# A nanobody against an acidic helix of a DUF2283 protein

One glutamate, near the end of an acidic helix, has the nanobody's CDR2 loop gathered around it. It belongs to our target, a DUF2283 domain-containing protein from a Chloroflexota bacterium.

Target sequence: MEPVKFERQFRTPSSEGYYVTQGDERIGRVDLHFASDVVYATLVVEVDVDEDDVQDIIEQVDEELVLSADVPREDFLVTVYRGKDLGFYSDDFFGEEEEEDEEDF

Starting nanobody: QVQLQESGGGLVQAGGSLRLSCVASGRSAFLIRVVWFRQAPGKERKFVAAIQLETINYAESVKGRFTISRDNAKNTVHLQMNSLKPEDTAVYYCHSYRRRRGINYWGKGTQVTVSS

Here is the predicted structure of the unmutated complex.
């Protein structure tokens, strides 16, 4: 299996989400949560890959996304699913503020 | 980086049982693919059993007698050996391979001796 690429979807103070791609094809996603000394990952493989390929992806996540985060880490816990992307949905309110926010003076 | 340690070996009479454990430690010490091998004196190291994600394989000589299993919460793989025979006498090694980096990890082995 050729190495995958990670395309960041989001980053928060304690979490990151990535699409996992190979060439031009999206093959899954991985979400990371950085606790004090533990990193939790959920990996979803969305295409038919064999078990050796899943193992390679897990190791690549660790090397490229976790070790590079330069955090103290006593454990890296990975949950793996096979799944299907049913779509990305937004309510399109990210750029709007509600006028009913009465904290203004 | 990764270190593997076998335990659970010892001396047992034929027909007895032993449970071997392989524990990984160190950074990036995932036990995703683990293979048990054994080596009798003066012989080559031989495949015994393997576990990967959903797949388990056994050497023909141990099928029905040995069971490989995983405890992911403890980063441990077990080899339950039942109905032991003198020909099962060997040093047992656990092995993990990181294909992406081409690195083989071996434990130091645990002796299993089955007396007649």

Numbering runs sequentially along each chain. The glutamate is the target's E51, and its helix continues through D52, Q55, D56, E59 and E63, where CDR3 lays a row of arginines. CDR1 reaches the target's I58, D62 and F76.

Every structure and binding outcome here is a computer prediction, with nothing measured. Each trial makes one nanobody mutation in the parent sequence, the best design so far.

## Trial 1: R98→D

R98→D is predicted to be very harmful. In the parent sequence, this CDR3 arginine lies against the target's E59 and forms a salt bridge with it. The mutant has no reliable pose, but placing a negative charge beside an acidic helix probably turns attraction into repulsion.

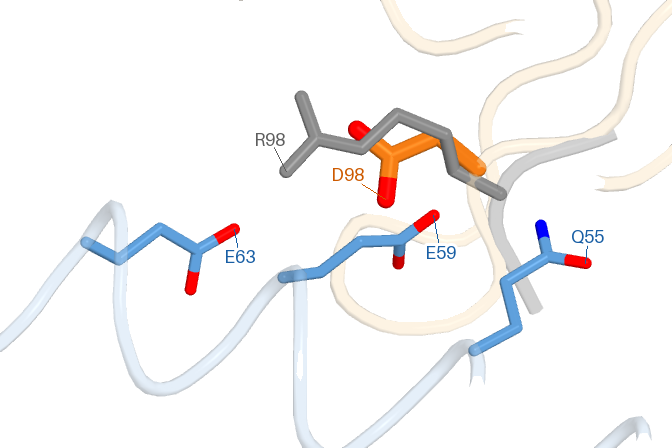
R98→D overlaid on the parent's pose near target Q55, E59 and E63, with the old side chain gray, the new one orange and target residues blue. These views use one predicted model apiece and draw its polar contacts as dashes; a bond that most other predictions lack is treated as absent in the text.

## Trial 2: Q52→H

Q52→H, in CDR2, is also predicted to be very harmful. The glutamine rests on the target's E51 and hydrogen bonds to its D52. A rigid ring may fit poorly here, though the modelled complex is too uncertain to tell.

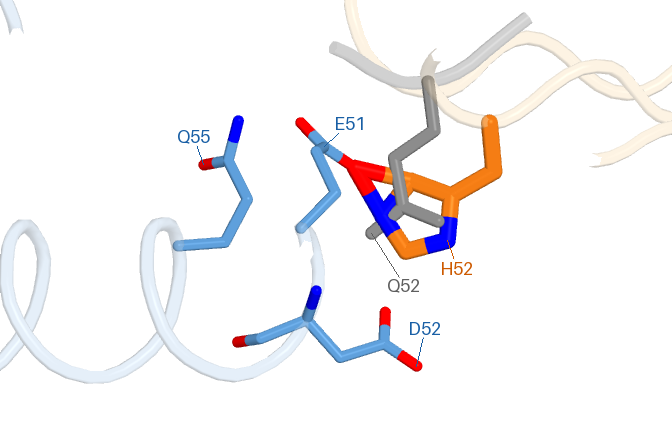
Q52→H beside the target's E51, D52 and Q55.

## Trial 3: E54→G

The prediction for E54→G is harmful. This CDR2 glutamate hydrogen bonds through its backbone to the target's E51, sits close to that residue's like charge, and forms a salt bridge with the target's R82. No dependable pose emerges for glycine, but giving up the bridge plausibly costs more than easing the repulsion saves.

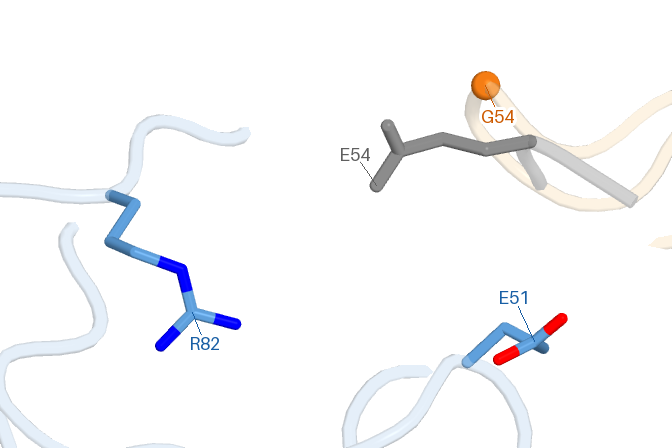
E54→G with target residues E51 and R82.

## Trial 4: T55→K

T55→K is predicted to be harmless, with no real gain. The CDR2 threonine hydrogen bonds to the target's E51, whereas lysine only leans against it. The nanobody loses its salt bridges to target R82 and D53, while its R99 and R100 gain backbone hydrogen bonds to target E59. These changes may roughly cancel, and T55 stays.

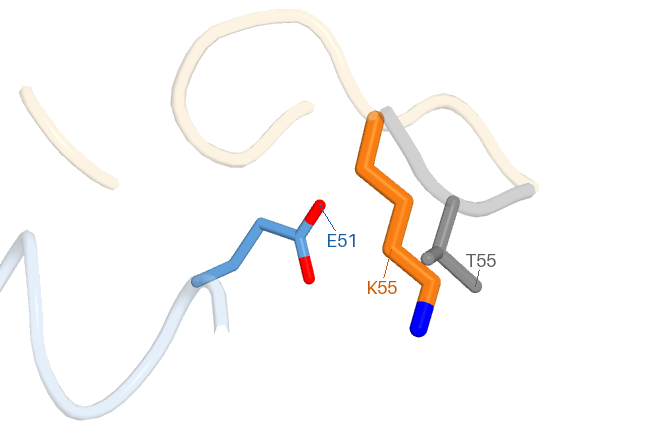
T55→K next to the target's E51.

## Trial 5: E54→L

Leucine in place of E54 is predicted to be harmful. It keeps the backbone hydrogen bond to the target's E51 and packs against that residue, but cannot pair with target R82. New backbone hydrogen bonds elsewhere do not rescue the design, which again suggests that the negative charge is useful.

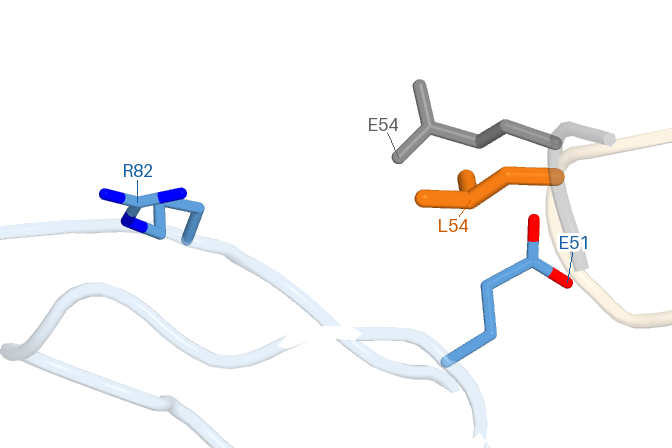
E54→L shown with E51 and R82 of the target.

## Trial 6: I32→H

In CDR1, I32→H is predicted to be highly harmful. The isoleucine sits against the target's Q55 and I58, a partly greasy spot on the helix. The mutant cannot be placed with confidence, but a polar ring is likely a poor substitute for that hydrocarbon packing.

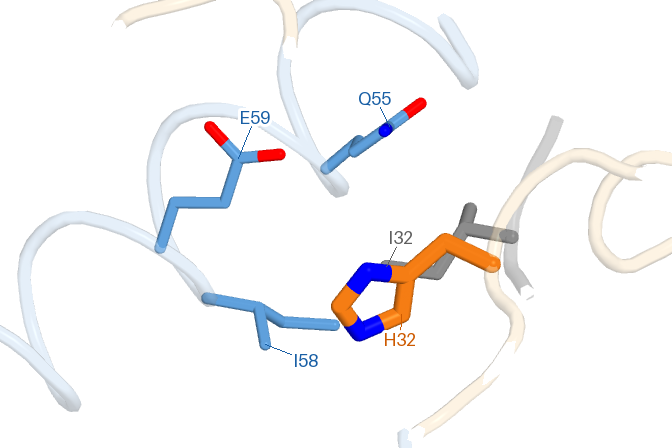
I32→H near the target's Q55, I58 and E59.

## Trial 7: I56→T

I56→T is predicted to be harmful. This CDR2 isoleucine has no consistent contact with the target, and the mutant has no trustworthy pose, so contacts do not explain the result.

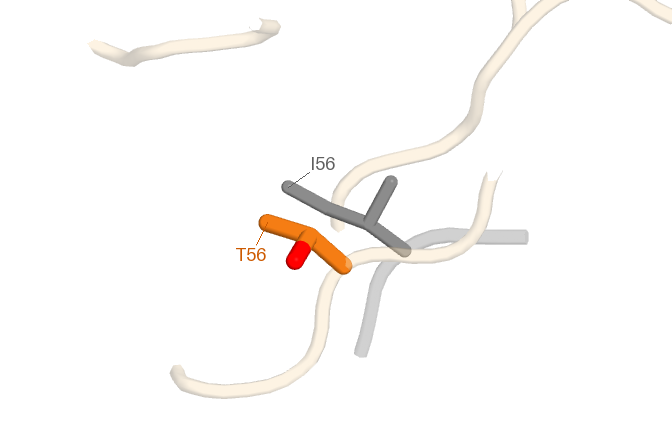
I56→T, with no target residue close enough to draw.

## Trial 8: L53→A

Trimming L53 to alanine is predicted to be severely harmful. The CDR2 leucine nestles against the target's E51 and V54. The mutant's placement is uncertain, but a lone methyl group presumably cannot cover the same surface.

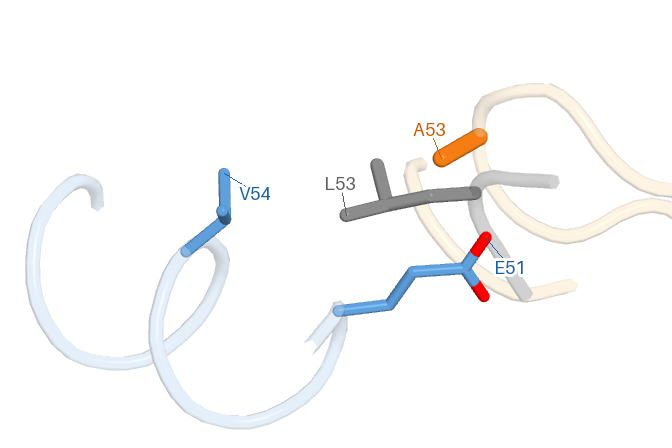
L53→A with the target's E51 and V54.

## Trial 9: R98→H

R98→H is predicted to be helpful, and it enters the parent sequence. Histidine still lies against the target's E59, without the salt bridge. The nanobody shifts: its R99 settles onto target Q55 and D56, and its R27 hydrogen bonds to the backbone of target R73, while F30 leaves target D62 and F76.

The benefit may come from this repositioning. Taken with the aspartate result, it suggests that position 98 can do without a positive charge but tolerates a negative one poorly.

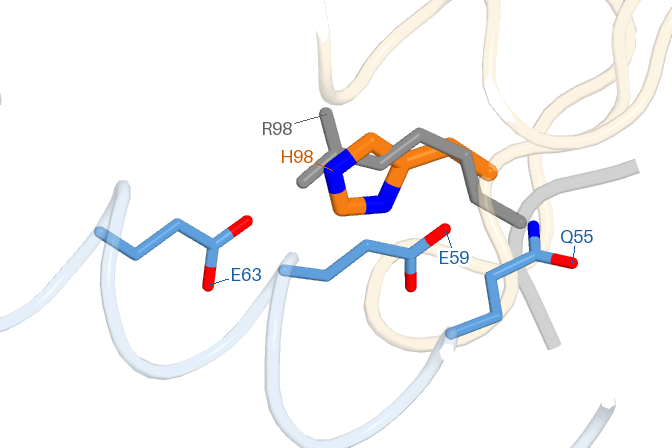
R98→H alongside target Q55, E59 and E63.

## Trial 10: Q52→G

Removing the side chain with Q52→G is predicted to be helpful, and the mutation is kept. In the current parent, glutamine packs against the target's E51 and hydrogen bonds to its D52 and Q55. Glycine only grazes E51.

Elsewhere, the nanobody's F30 returns to target D62 and F76, and its R33 gains a salt bridge to E51, though R27 loses its hydrogen bond. Extra room or backbone freedom may let the loops seat better, which would also fit the poor result with histidine at 52.

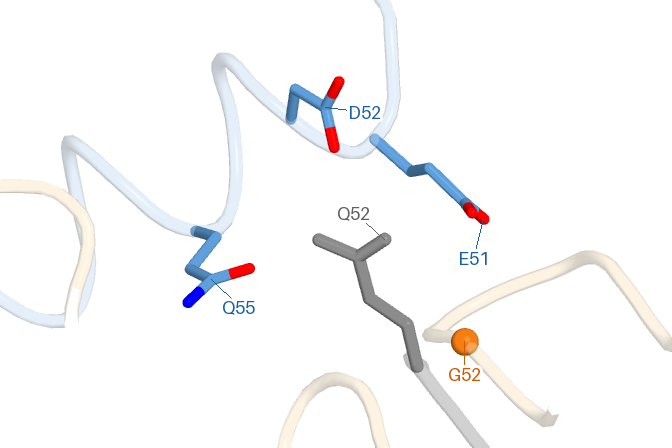
Q52→G among the target's E51, D52 and Q55.

## Trial 11: R100→L

R100→L is predicted to be harmful. This CDR3 arginine stretches over the target's E59 and Q60 to form salt bridges with E63 and E64. Leucine instead contacts target D56, and the backbone hydrogen bond moves there from E59. This acidic end of the helix appears to favor a long, positive side chain.

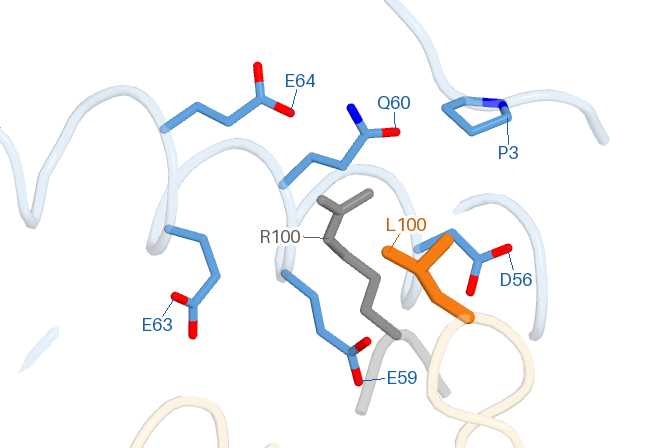
R100→L with target residues including D56, E59, Q60, E63 and E64.

## Trial 12: Y97→N

Y97→N, in CDR3, is predicted to be helpful and joins the parent sequence. Tyrosine hydrogen bonds to the target's Q55 only through the backbone. Asparagine keeps that bond and adds one from its side chain, a likely source of the gain, since amides pair well with each other. The design improves even though the nanobody's R33 loses its salt bridge to target E51.

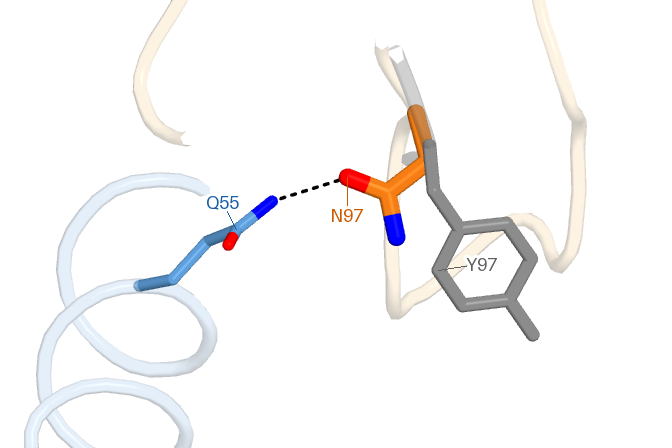
Y97→N beside the target's Q55.

## Trial 13: E54→I

For E54→I, the prediction is harmful. Like leucine, isoleucine retains the backbone hydrogen bond to the target's E51 and packs there, but gives up target R82. CDR1 also loses contacts with target D62 and L67. Every uncharged replacement tried at 54 fares worse, pointing to the salt bridge as the common loss.

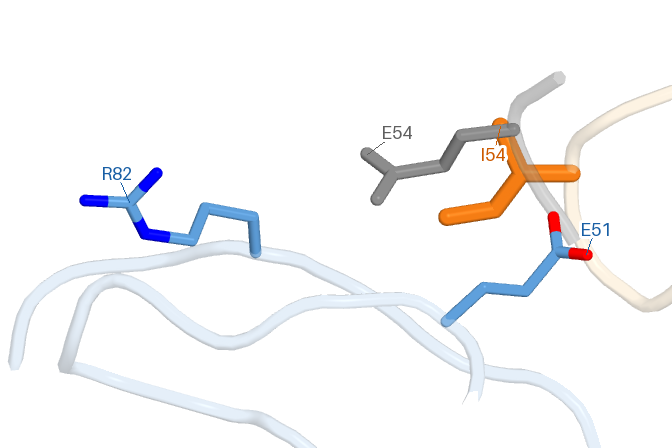
E54→I and the target's E51 and R82.

## Trial 14: R101→K

Swapping R101 for lysine is predicted to be harmless, leaving the design about level. The CDR3 arginine forms a salt bridge with the target's E63, which lysine hardly reaches, and neighboring R100 loses its bridge to target E64. These outlying pairs seem to contribute little individually. The parent keeps R101.

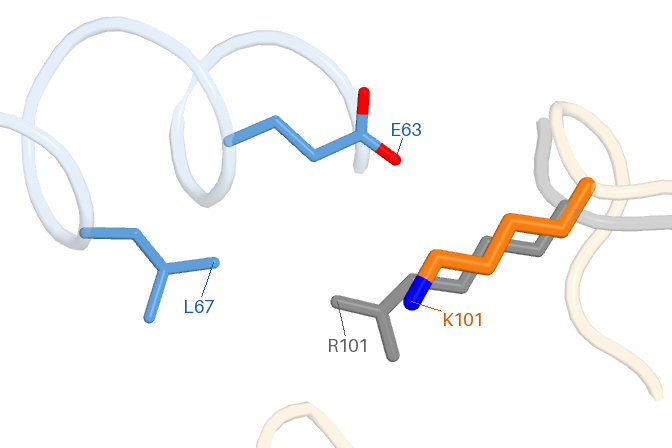
R101→K near target E63 and L67.

## Trial 15: L53→V

L53→V is predicted to be harmful. Valine makes the same contacts as leucine, packing on the target's E51 and V54 with a backbone hydrogen bond to E51. The contacts alone therefore give no explanation, although the shorter side chain may fill the space less snugly.

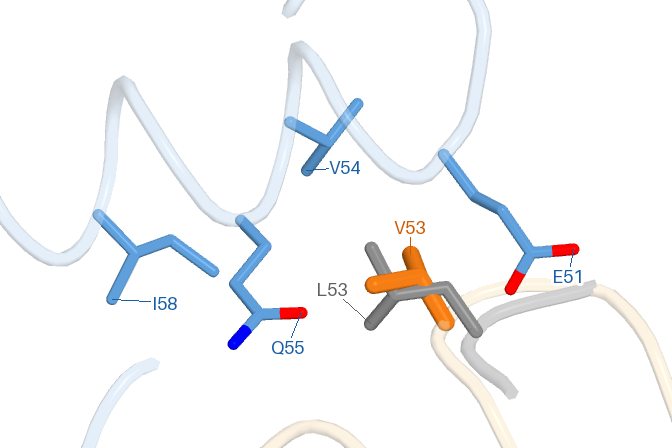
L53→V facing the target's E51, V54, Q55 and I58.

## Trial 16: N97→V

N97→V is predicted to be strongly harmful. The backbone hydrogen bond to the target's Q55 survives, but valine has no polar group to supply the side-chain bond. Because it is also much smaller than tyrosine, the result suggests that asparagine's advantage comes from its amide more than from simply shedding bulk.

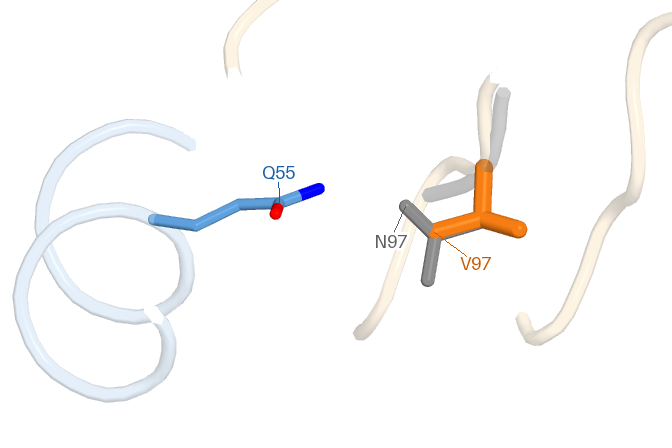
N97→V next to Q55 of the target.

## Trial 17: I32→S

Serine at I32 is predicted to be very harmful. It touches the target's Q55 and gains a hydrogen bond to it, but loses isoleucine's packing against target I58. The nanobody's F30 picks up I58 while leaving target D62. As with histidine, a polar group seems unable to replace hydrophobic bulk here.

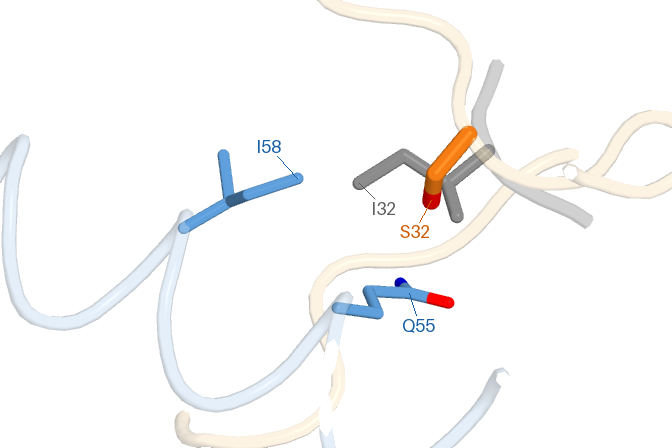
I32→S with the target's Q55 and I58.

## Trial 18: G52→E

G52→E is predicted to be badly harmful. Where glycine leaves space, glutamate presses a negative charge against the target's E51. The nanobody shifts, and its S28 and F30 lose their hold on target D62, with F30 also leaving F76. Crowding and repulsion probably both contribute.

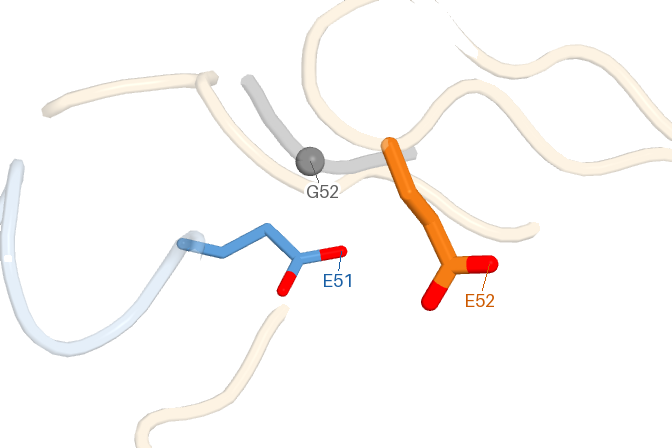
G52→E beside the target's E51.

## Trial 19: L53→N

The mutation L53→N is predicted to be very harmful. Asparagine still touches the target's V54, but loses both the packing and the backbone hydrogen bond at target E51. Contacts in CDR1 and CDR3 fall away too. It is close to leucine in size, so with alanine and valine in mind, this spot appears to need both reach and hydrophobicity.

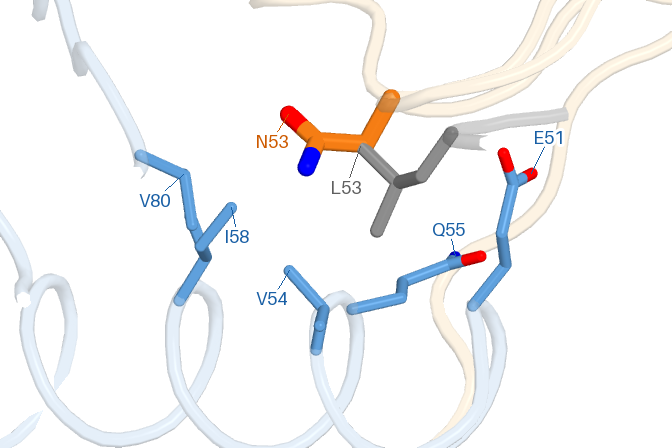
L53→N near target E51, V54, Q55, I58 and V80.

## The resulting design

The best design carries R98→H, Q52→G and Y97→N. Its predicted binding is far better than that of the starting nanobody, and its modelled interface is moderately confident.

Final nanobody: QVQLQESGGGLVQAGGSLRLSCVASGRSAFLIRVVWFRQAPGKERKFVAAIGLETINYAESVKGRFTISRDNAKNTVHLQMNSLKPEDTAVYYCHSNHRRRGINYWGKGTQVTVSS

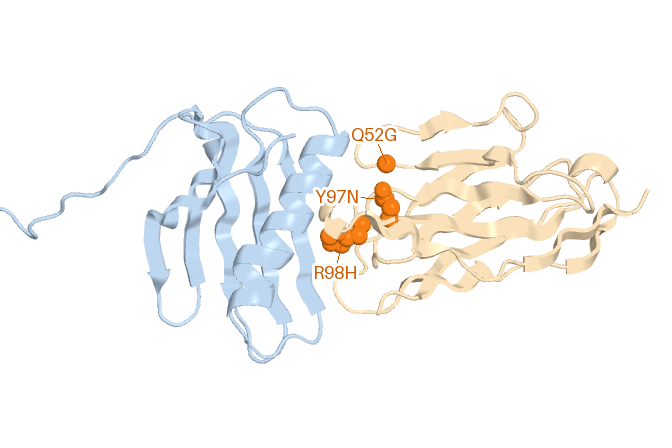
The final complex, with the target pale blue, the nanobody pale orange and the side chains that differ from the start as orange spheres.

## What this target wants from a binder

The predictions favor hydrophobic side chains on the helix's nonpolar patches: leucine at nanobody position 53 against target E51 and V54, and isoleucine at 32 against target Q55 and I58. Every smaller or more polar replacement tried there is predicted to be harmful. Nearby, the nanobody's F30 rests on target D62 and F76, though it was never mutated.

Around the target's E51, they favor backbone hydrogen bonds from CDR2, glycine at nanobody position 52, and glutamate at 54 to pair with target R82. The nanobody's I56 is also best kept, for reasons the contacts leave open.

In CDR3, they favor asparagine at 97 to hydrogen bond with target Q55, histidine at 98 against E59, and arginine at 100 reaching toward E63. The untested R99 bridges to target D52 and D56. Nanobody positions 55 and 101 accept lysine with little predicted change.

The predictions argue against acidic residues at nanobody positions 52 and 98, a ring at 52, and valine at 97. Even on so acidic a target, they reward positive charge only in particular places.